# Designing a minibinder against an Aspergillus ABM domain protein

The target is an ABM domain-containing protein from Aspergillus, and the binder is a helical minibinder of 92 residues.

Target sequence: MSENLQFFTDLDPENPFTKQVQQTRGPVTLVNTFIVPQGKMDEFLRVWKDDAAFMKAQPGFLSAQLYRGVESNVIINVANWETSANLANAVLSSYFQENLKRYPEGLKICPQLLEKMAIPNLCTA

Starting binder: SEEAERLFREAAEIAELGPEDEDNFSRAMQLAMQLGQIRFSGRGGREEEAIERAAEVVREFLRQFLQATSREEKERVFREMAEFAERFLASR

Backbone model:
Amino acid sequence: MSENLQFFTDLDPENPFTKQVQQTRGPVTLVNTFIVPQGKMDEFLRVWKDDAAFMKAQPGFLSAQLYRGVESNVIINVANWETSANLANAVLSSYFQENLKRYPEGLKICPQLLEKMAIPNLCTA
Amino acid sequence: SEEAERLFREAAEIAELGPEDEDNFSRAMQLAMQLGQIRFSGRGGREEEAIERAAEVVREFLRQFLQATSREEKERVFREMAEFAERFLASR
Repeated sequence: MSENLQFFTDLDPENPFTKQVQQTRGPVTLVNTFIVPQGKMDEFLRVWKDDAAFMKAQPGFLSAQLYRGVESNVIINVANWETSANLANAVLSSYFQENLKRYPEGLKICPQLLEKMAIPNLCTA
Repeated sequence: SEEAERLFREAAEIAELGPEDEDNFSRAMQLAMQLGQIRFSGRGGREEEAIERAAEVVREFLRQFLQATSREEKERVFREMAEFAERFLASR
């Protein structure tokens, strides 16, 4: 019997990641949050390393930084891309999609696509 | 599987509505990713291979959509995706 295990969730269900990439825009930042099952961090990181190598080679990739929550099994990747279409194209690739199956069962993934905001005297875009 | 057939049926319905309806690309992309996440007990065999191959086809249509530069081209991609999904369902 087959079963659909959903890894992905969205912080804002009204504006999911798949909707955010519909219109090409850029530059964009992806903040991708992973909730790694207890005892599975090494397994997660081995897969993530292959994902990162693939993404680094894709058109439009600019940079990435991986963070681990203090005393936590939460991992956050902050990645910058020239355009949202570049990111979506990489996500839709067979390599990335097949690699998702290698992650430990129970992994939760929460992507959020962001643009810089310009706030006078505080933030530049 | 029943889940895969439901997802393809939903994809066909969304694709027939066309890309101008709000959210239809997003819904199609969500369905394509869900299809790729389906896991089978044991090896899965021929059914798993067929579903994975079909999911790859749907993802390629969505990549073509992202590259499309005209409304007519985007509509053609969605129409072709709907036809594919219907053929896949009929073959099951």

The site is largely helical, spanning the target's Thr18 to Gln22 and Ala85 to Lys101, with loop residues such as Leu5 and Phe8 alongside. The binder faced it mainly with helices 2 and 3.

Every structure and binding effect here was computed rather than measured. Each variant was built on the baseline, the best design up to that point, and compared with it. Substitutions always refer to the binder.

## I38V/R59F

Per the model, I38V/R59F probably lowered affinity sharply. Ile38 had only grazed the target, whereas Arg59 in helix 3 had hydrogen-bonded to the backbone of target Leu92 and lain against Leu92 and Gln97. A phenylalanine side chain cannot make that bond, a plausible cost, but no reliable pose emerged to check it.

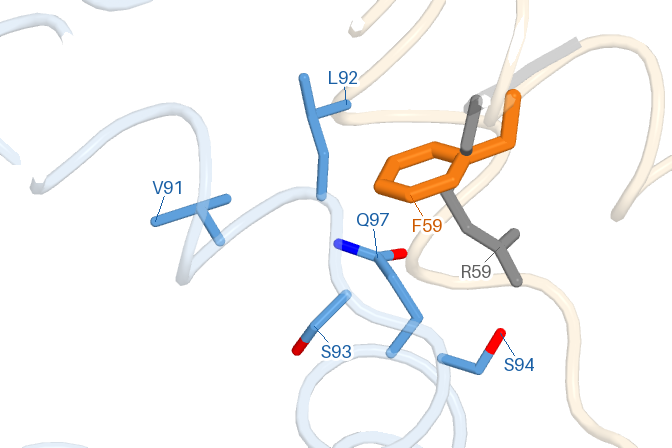
R59F overlaid on the earlier pose near target Leu92 and Gln97, with the old side chain gray, the new one orange and target residues blue. The close-ups each come from a single predicted structure, whose polar contacts are dashed; the discussion ignores those that don't recur across predictions.

## F25Y/S26Q/R39Y/E56N

Carrying F25Y/S26Q/R39Y/E56N, the binder was predicted to be far weaker, with no dependable placement. Ser26 had hydrogen-bonded to target Thr18 and the Lys19 backbone, a close fit that glutamine may crowd. The other substitutions altered Phe25 against target Gln22, Arg39 against target Leu5 and Glu56 near target Glu98, so the cause stayed uncertain.

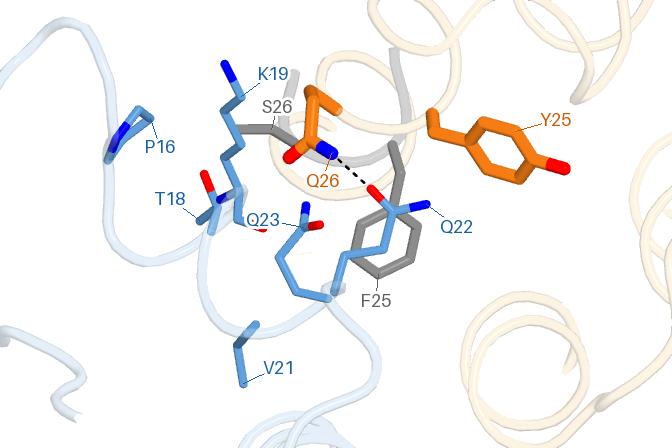
S26Q and F25Y beside target Thr18, Lys19 and Gln22.

## E3D/I38L/R39K/L62W

E3D/I38L/R39K/L62W yielded a binder expected to grip much less firmly. The binder's Glu3 had contacted target Asn4, Arg39 target Leu5, and Leu62 target Leu92. Tryptophan, the least conservative change, may have been too bulky, though the modelled complex was too uncertain to tell.

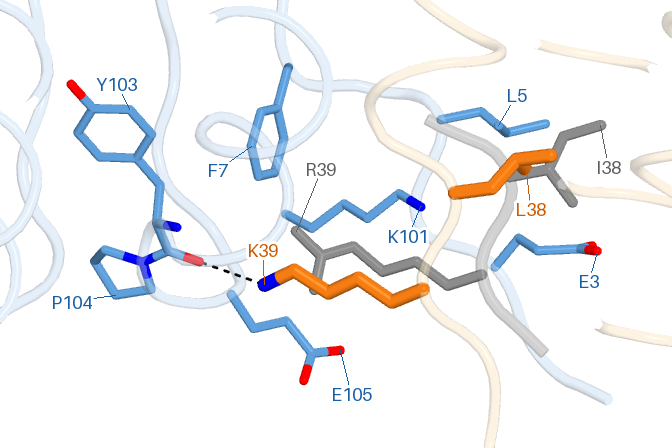
R39K and I38L with target Leu5, Phe7 and Lys101.

## G36S/F40W

G36S/F40W probably boosted affinity, according to the model, and became the baseline. Gly36 in helix 2 had only brushed target Lys101, while Ser36 rested against target Gln97. Trp40 lost its predecessor's contact with target Ser2, and binder Gln37 left target Phe7. Serine adds contact surface and suits a helix better than glycine, making it the likelier contributor, although it was not tested alone.

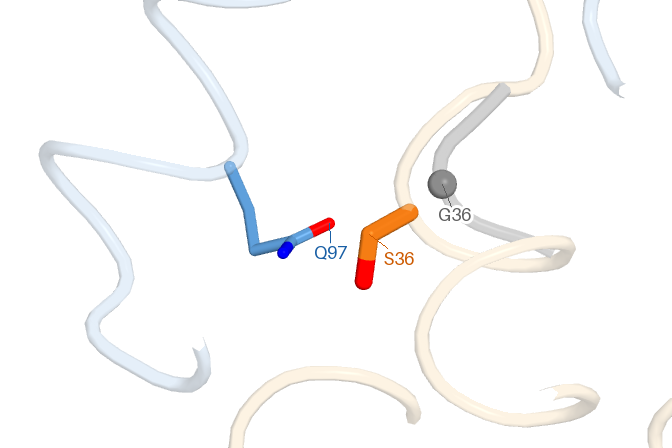
G36S next to target Gln97.

## Q37G/R59Y

With Q37G/R59Y, predicted binding was far weaker and no trustworthy pose remained. Gln37 had leaned on target Leu100, and Arg59 had hydrogen-bonded to target Ser94 and the Leu92 backbone. Glycine removes a side chain and may loosen helix 2, while tyrosine lacks arginine's flexible reach.

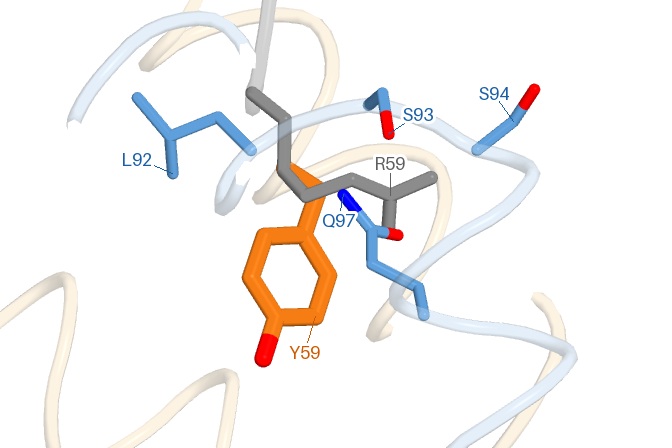
R59Y near target Leu92, Ser94 and Gln97.

## L62A/L66N

L62A/L66N gave a binder with a much looser predicted grip. These helix 3 leucines had covered target Leu92 and Ala88, respectively. Shrinking one and making the other polar presumably stripped away hydrophobic packing, and the model could no longer settle on a complex.

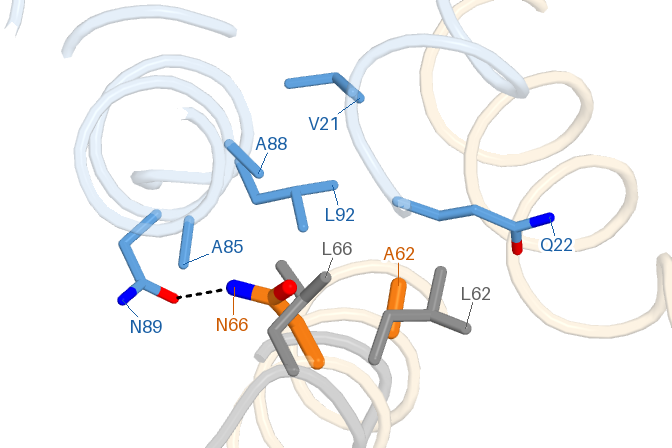
L66N and L62A opposite target Ala88 and Leu92.

## M29F/I38L/W40R/S41D

Per the model, M29F/I38L/W40R/S41D probably raised affinity greatly, and all four substitutions entered the baseline. Phe29 in helix 2 met the same target residues as methionine had: Thr18, Val21, Val91 and Leu92. Its rigid ring may fill this mostly nonpolar patch better.

In the loop, Arg40 reached the target where tryptophan had not, lying along Lys101 and hydrogen-bonding to the Tyr103 backbone. Leu38 and Asp41 made no lasting contact. Binder Gln34 and Gln37 gained contacts with target Leu5 and Lys101, respectively, while binder Arg39 lost its hold on both and Glu22 lost a bond to target Gln22. Phe29 and Arg40 are plausible contributors, but neither was isolated.

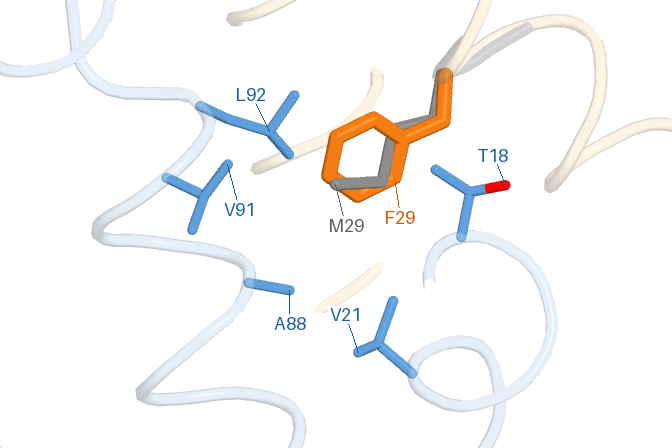
M29F among target Thr18, Val21, Val91 and Leu92.

## M33F/R40F

Carrying M33F/R40F, the binder was probably far weaker in the model. Phe33 kept methionine's contacts with target Phe8 and Val91 and added Gln97 and Leu100, but Phe40 lost arginine's interactions. The pose shifted, and binder Ser26 and Gln37 lost hydrogen bonds to the target backbone. A larger side chain can evidently touch more without improving the overall fit.

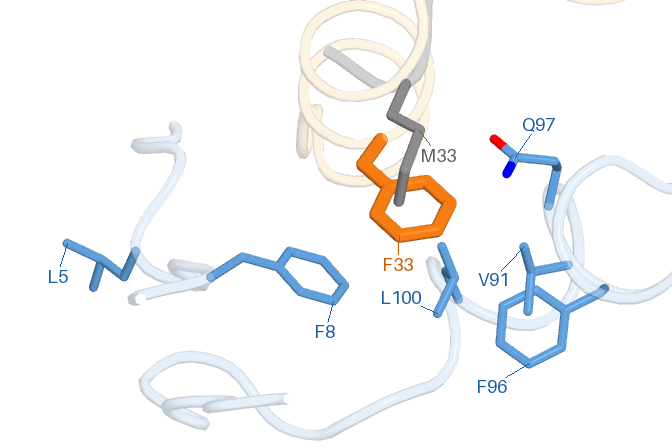
M33F amid target Phe8, Val91, Gln97 and Leu100.

## F25S/Q30T/Q34R/E52Q

F25S/Q30T/Q34R/E52Q produced a binder expected to hold far less firmly, with no credible pose. Phe25 had covered target Gln22, Gln30 had hydrogen-bonded to target Thr18, and Gln34 had met target Asn4 and Leu5. Neutralizing Glu52 also ruled out its salt bridge with target Lys101. Any of these changes could have mattered.

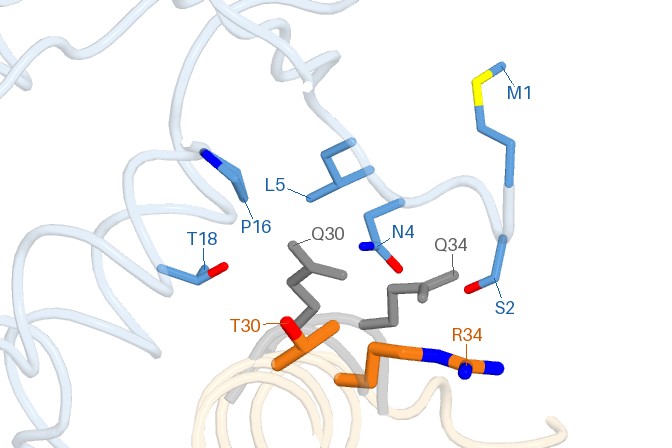
Q34R and Q30T near target Asn4, Leu5 and Thr18.

## S36G/Q37A/R40F/E86R

The model indicated that S36G/Q37A/R40F/E86R cut affinity steeply. Gly36 traded contact with target Gln97 for a backbone bond to Lys101. Ala37 touched target Phe7 but lost glutamine's hydrogen bonds to Gln97. Phe40 still met target Lys101 without bonding to Tyr103, and Arg86 stayed off the interface. New bonds from binder Arg39 and Glu56 apparently could not compensate.

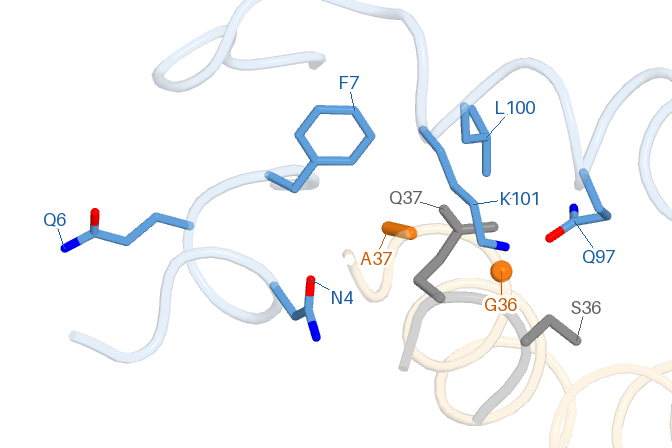
Q37A and S36G with target Phe7, Gln97 and Lys101.

## I14T/R40F/D41S/R59Y

Bearing I14T/R40F/D41S/R59Y, the binder was computed to be much weaker. Tyr59 hydrogen-bonded to target Gln97 but left Leu92. Phe40 and Ser41 merely skimmed target Met1, and Thr14 made no stable contact. The binder shifted and its Gln37 lost its bonds to target Gln97, suggesting that the two arginines had helped hold the pose.

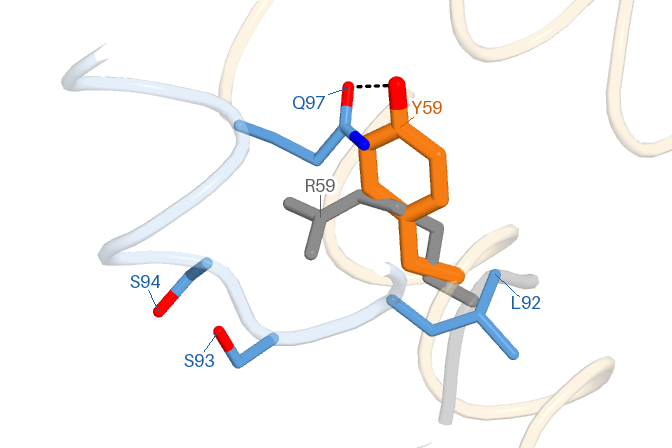
R59Y beside target Leu92 and Gln97.

## Q37A/R59Y

Q37A/R59Y left the predicted grip far looser. Ala37 lost all of glutamine's contacts. Tyr59 lay against target Leu92 and bonded to Gln97, while binder Arg63 took over the bond to the Leu92 backbone. Even so, the pose moved and binder Arg40 lost its bond to target Tyr103.

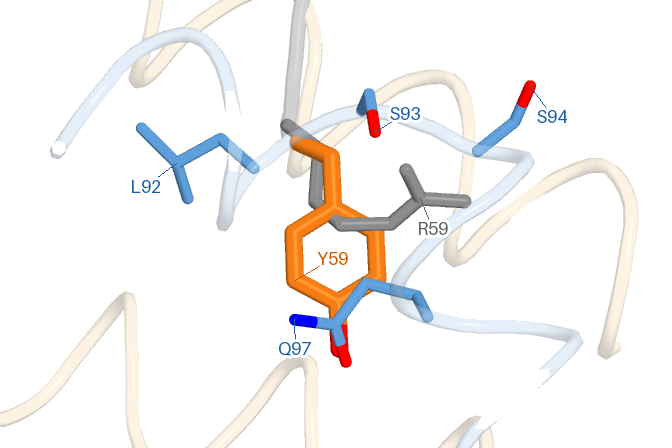
R59Y with target Leu92, Ser94 and Gln97.

## R59Q/L66W

Per the model, R59Q/L66W probably reduced affinity severely. Glutamine may be too short to reproduce Arg59's bond to the target's Leu92 backbone, and tryptophan too large for Leu66's place against target Ala88. Without a reliable complex, neither idea could be checked.

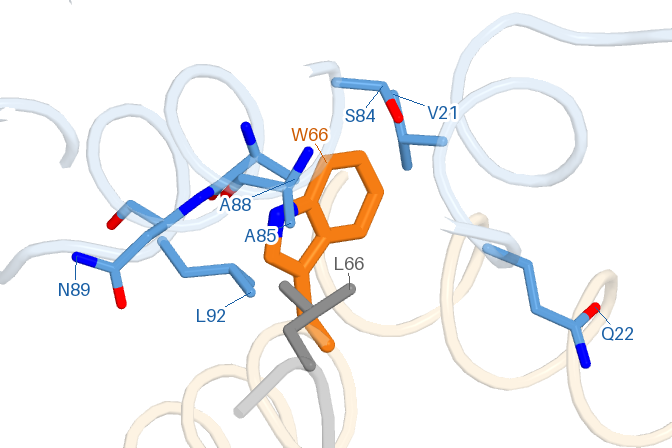
L66W superimposed on the earlier pose near target Ala88 and Leu92.

## F29H/R59T

With F29H/R59T, the binder was probably far weaker, and the model could not place it with confidence. Histidine put a polar ring where Phe29 had met target Val21, Val91 and Leu92, likely a poor match. Threonine also has little of Arg59's reach.

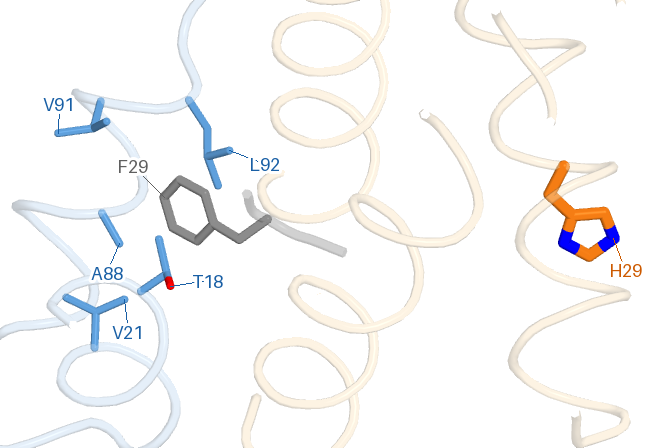
F29H laid onto the earlier pose among target Val21, Val91 and Leu92.

## E52A/R59Y

E52A/R59Y yielded a much less firm modelled grip. Ala52 escaped the like charge of target Glu98 but forfeited the salt bridge with Lys101. Tyr59 again bonded to target Gln97 instead of the Leu92 backbone, and binder Gln37 lost its bonds to Gln97, perhaps through competition. A new salt bridge from binder Arg39 to target Glu98 did not make up the difference.

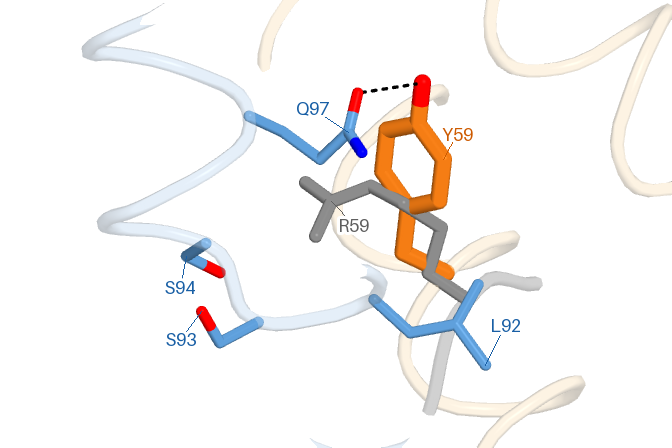
R59Y facing target Leu92 and Gln97.

## E22P/Q37V/R46E/R71K

E22P/Q37V/R46E/R71K probably lowered affinity, by the model's estimate. Position 22 moved its contact from target Gln22 to Lys19, while positions 46 and 71 stayed clear of the target. Val37 nestled against target Asn4, Phe7 and Leu100 but could not keep glutamine's bonds to Gln97. Binder Ser36 gained a bond to Gln97, and Arg40 lost its bond to target Tyr103. Nonpolar packing may only partly replace these polar links.

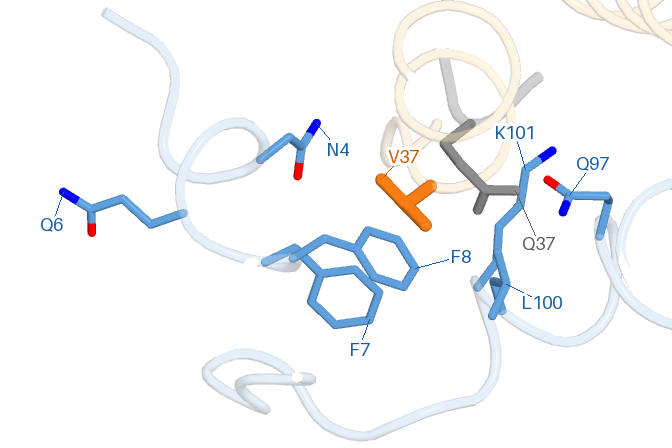
Q37V near target Asn4, Phe7, Gln97 and Leu100.

## S26L/S36G

Carrying S26L/S36G, the binder was expected to be much weaker and had no convincing pose. Leucine lacks the hydroxyl that Ser26 offered target Thr18 and Lys19, and its bulk may crowd them. Glycine also removed the side chain resting on target Gln97.

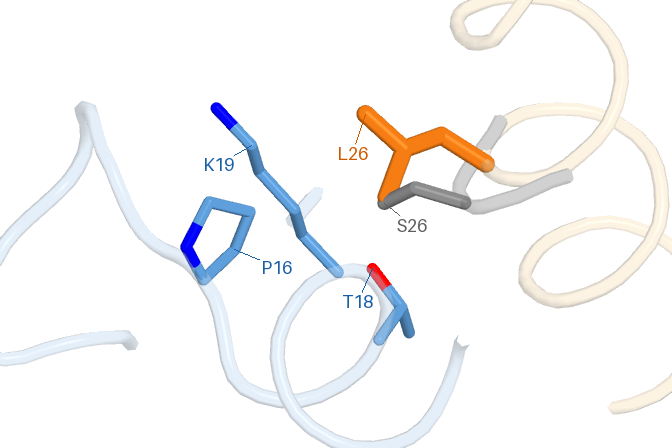
S26L by target Pro16, Thr18 and Lys19.

## M33E/R59H

M33E/R59H gave a far looser computed grip, with the binder's placement unresolved. Glutamate brought charge to where Met33 had met target Phe8 and Val91, probably at a high cost in lost hydration. Histidine may fall short of the target backbone that Arg59 reached.

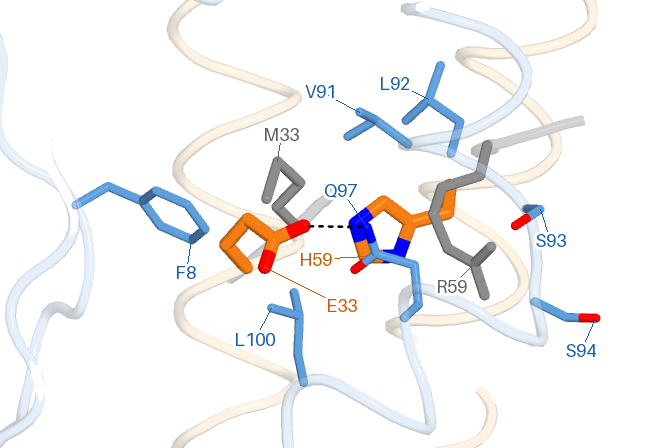
R59H and M33E near target Phe8, Val91, Leu92 and Gln97.

## M33L/Q37A/R59Y/Q64E

Per the model, M33L/Q37A/R59Y/Q64E probably caused a large drop in affinity. Leu33 kept target Phe8 but lost Val91, Ala37 touched only target Phe7, and Glu64 made no lasting contact. Tyr59 lay on target Leu92 and Gln97 without hydrogen-bonding. Gains elsewhere, including a salt bridge from binder Glu22 to target Lys19, apparently did not offset these losses.

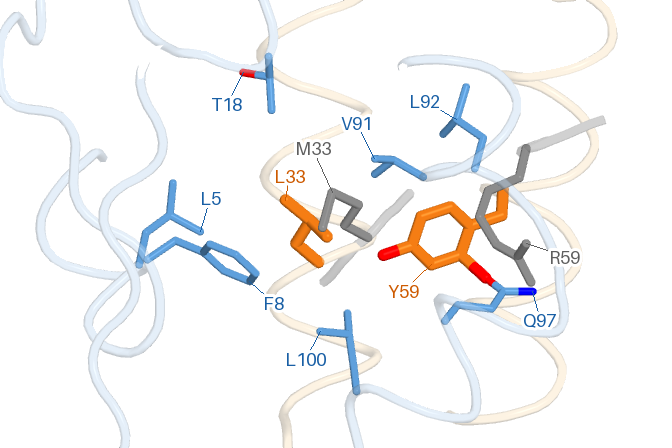
R59Y and M33L with target Phe8, Val91, Leu92 and Gln97.

## The resulting design

The best design carried M29F/G36S/I38L/F40R/S41D relative to the start. It was predicted to bind far more strongly, with a confidently modelled interface.

Final binder: SEEAERLFREAAEIAELGPEDEDNFSRAFQLAMQLSQLRRDGRGGREEEAIERAAEVVREFLRQFLQATSREEKERVFREMAEFAERFLASR

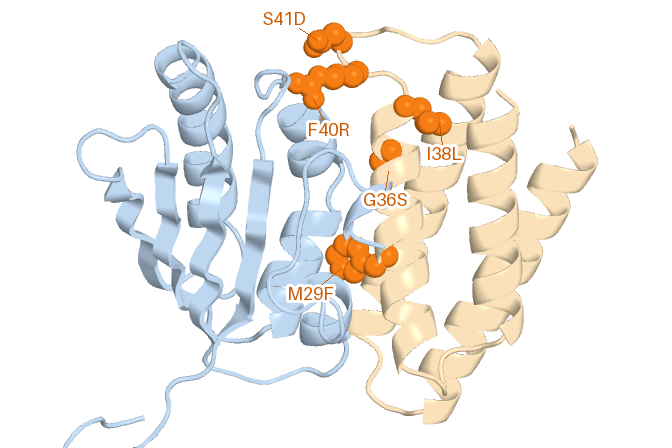
The final complex, with the target pale blue, the binder pale orange and the side chains that differ from the start as orange spheres.

## What the target wants from a binder

Substitutions always came in groups, so preferences at single positions are inferences. The predictions favor a nonpolar center: binder Phe29 against target Val21, Val91 and Leu92, flexible Met33 against target Phe8 and Val91, and medium-sized leucines at binder positions 62 and 66 over target Leu92 and Ala88.

Around that center, they favor polar side chains of the right length. Small Ser26 and longer Gln30 bond to target Thr18, while Ser36 and Gln37 engage target Gln97. Arg40 and Arg59 reach the target backbone at Tyr103 and Leu92, and Glu52 pairs with target Lys101.

The predictions argue against polarity in the center, extra bulk at binder positions 26, 33, 62 and 66, trimming Gln37, and aromatic replacements for Arg40 or Arg59. Every variant that replaced Arg59 had far weaker predicted binding, and new contacts elsewhere never rescued it.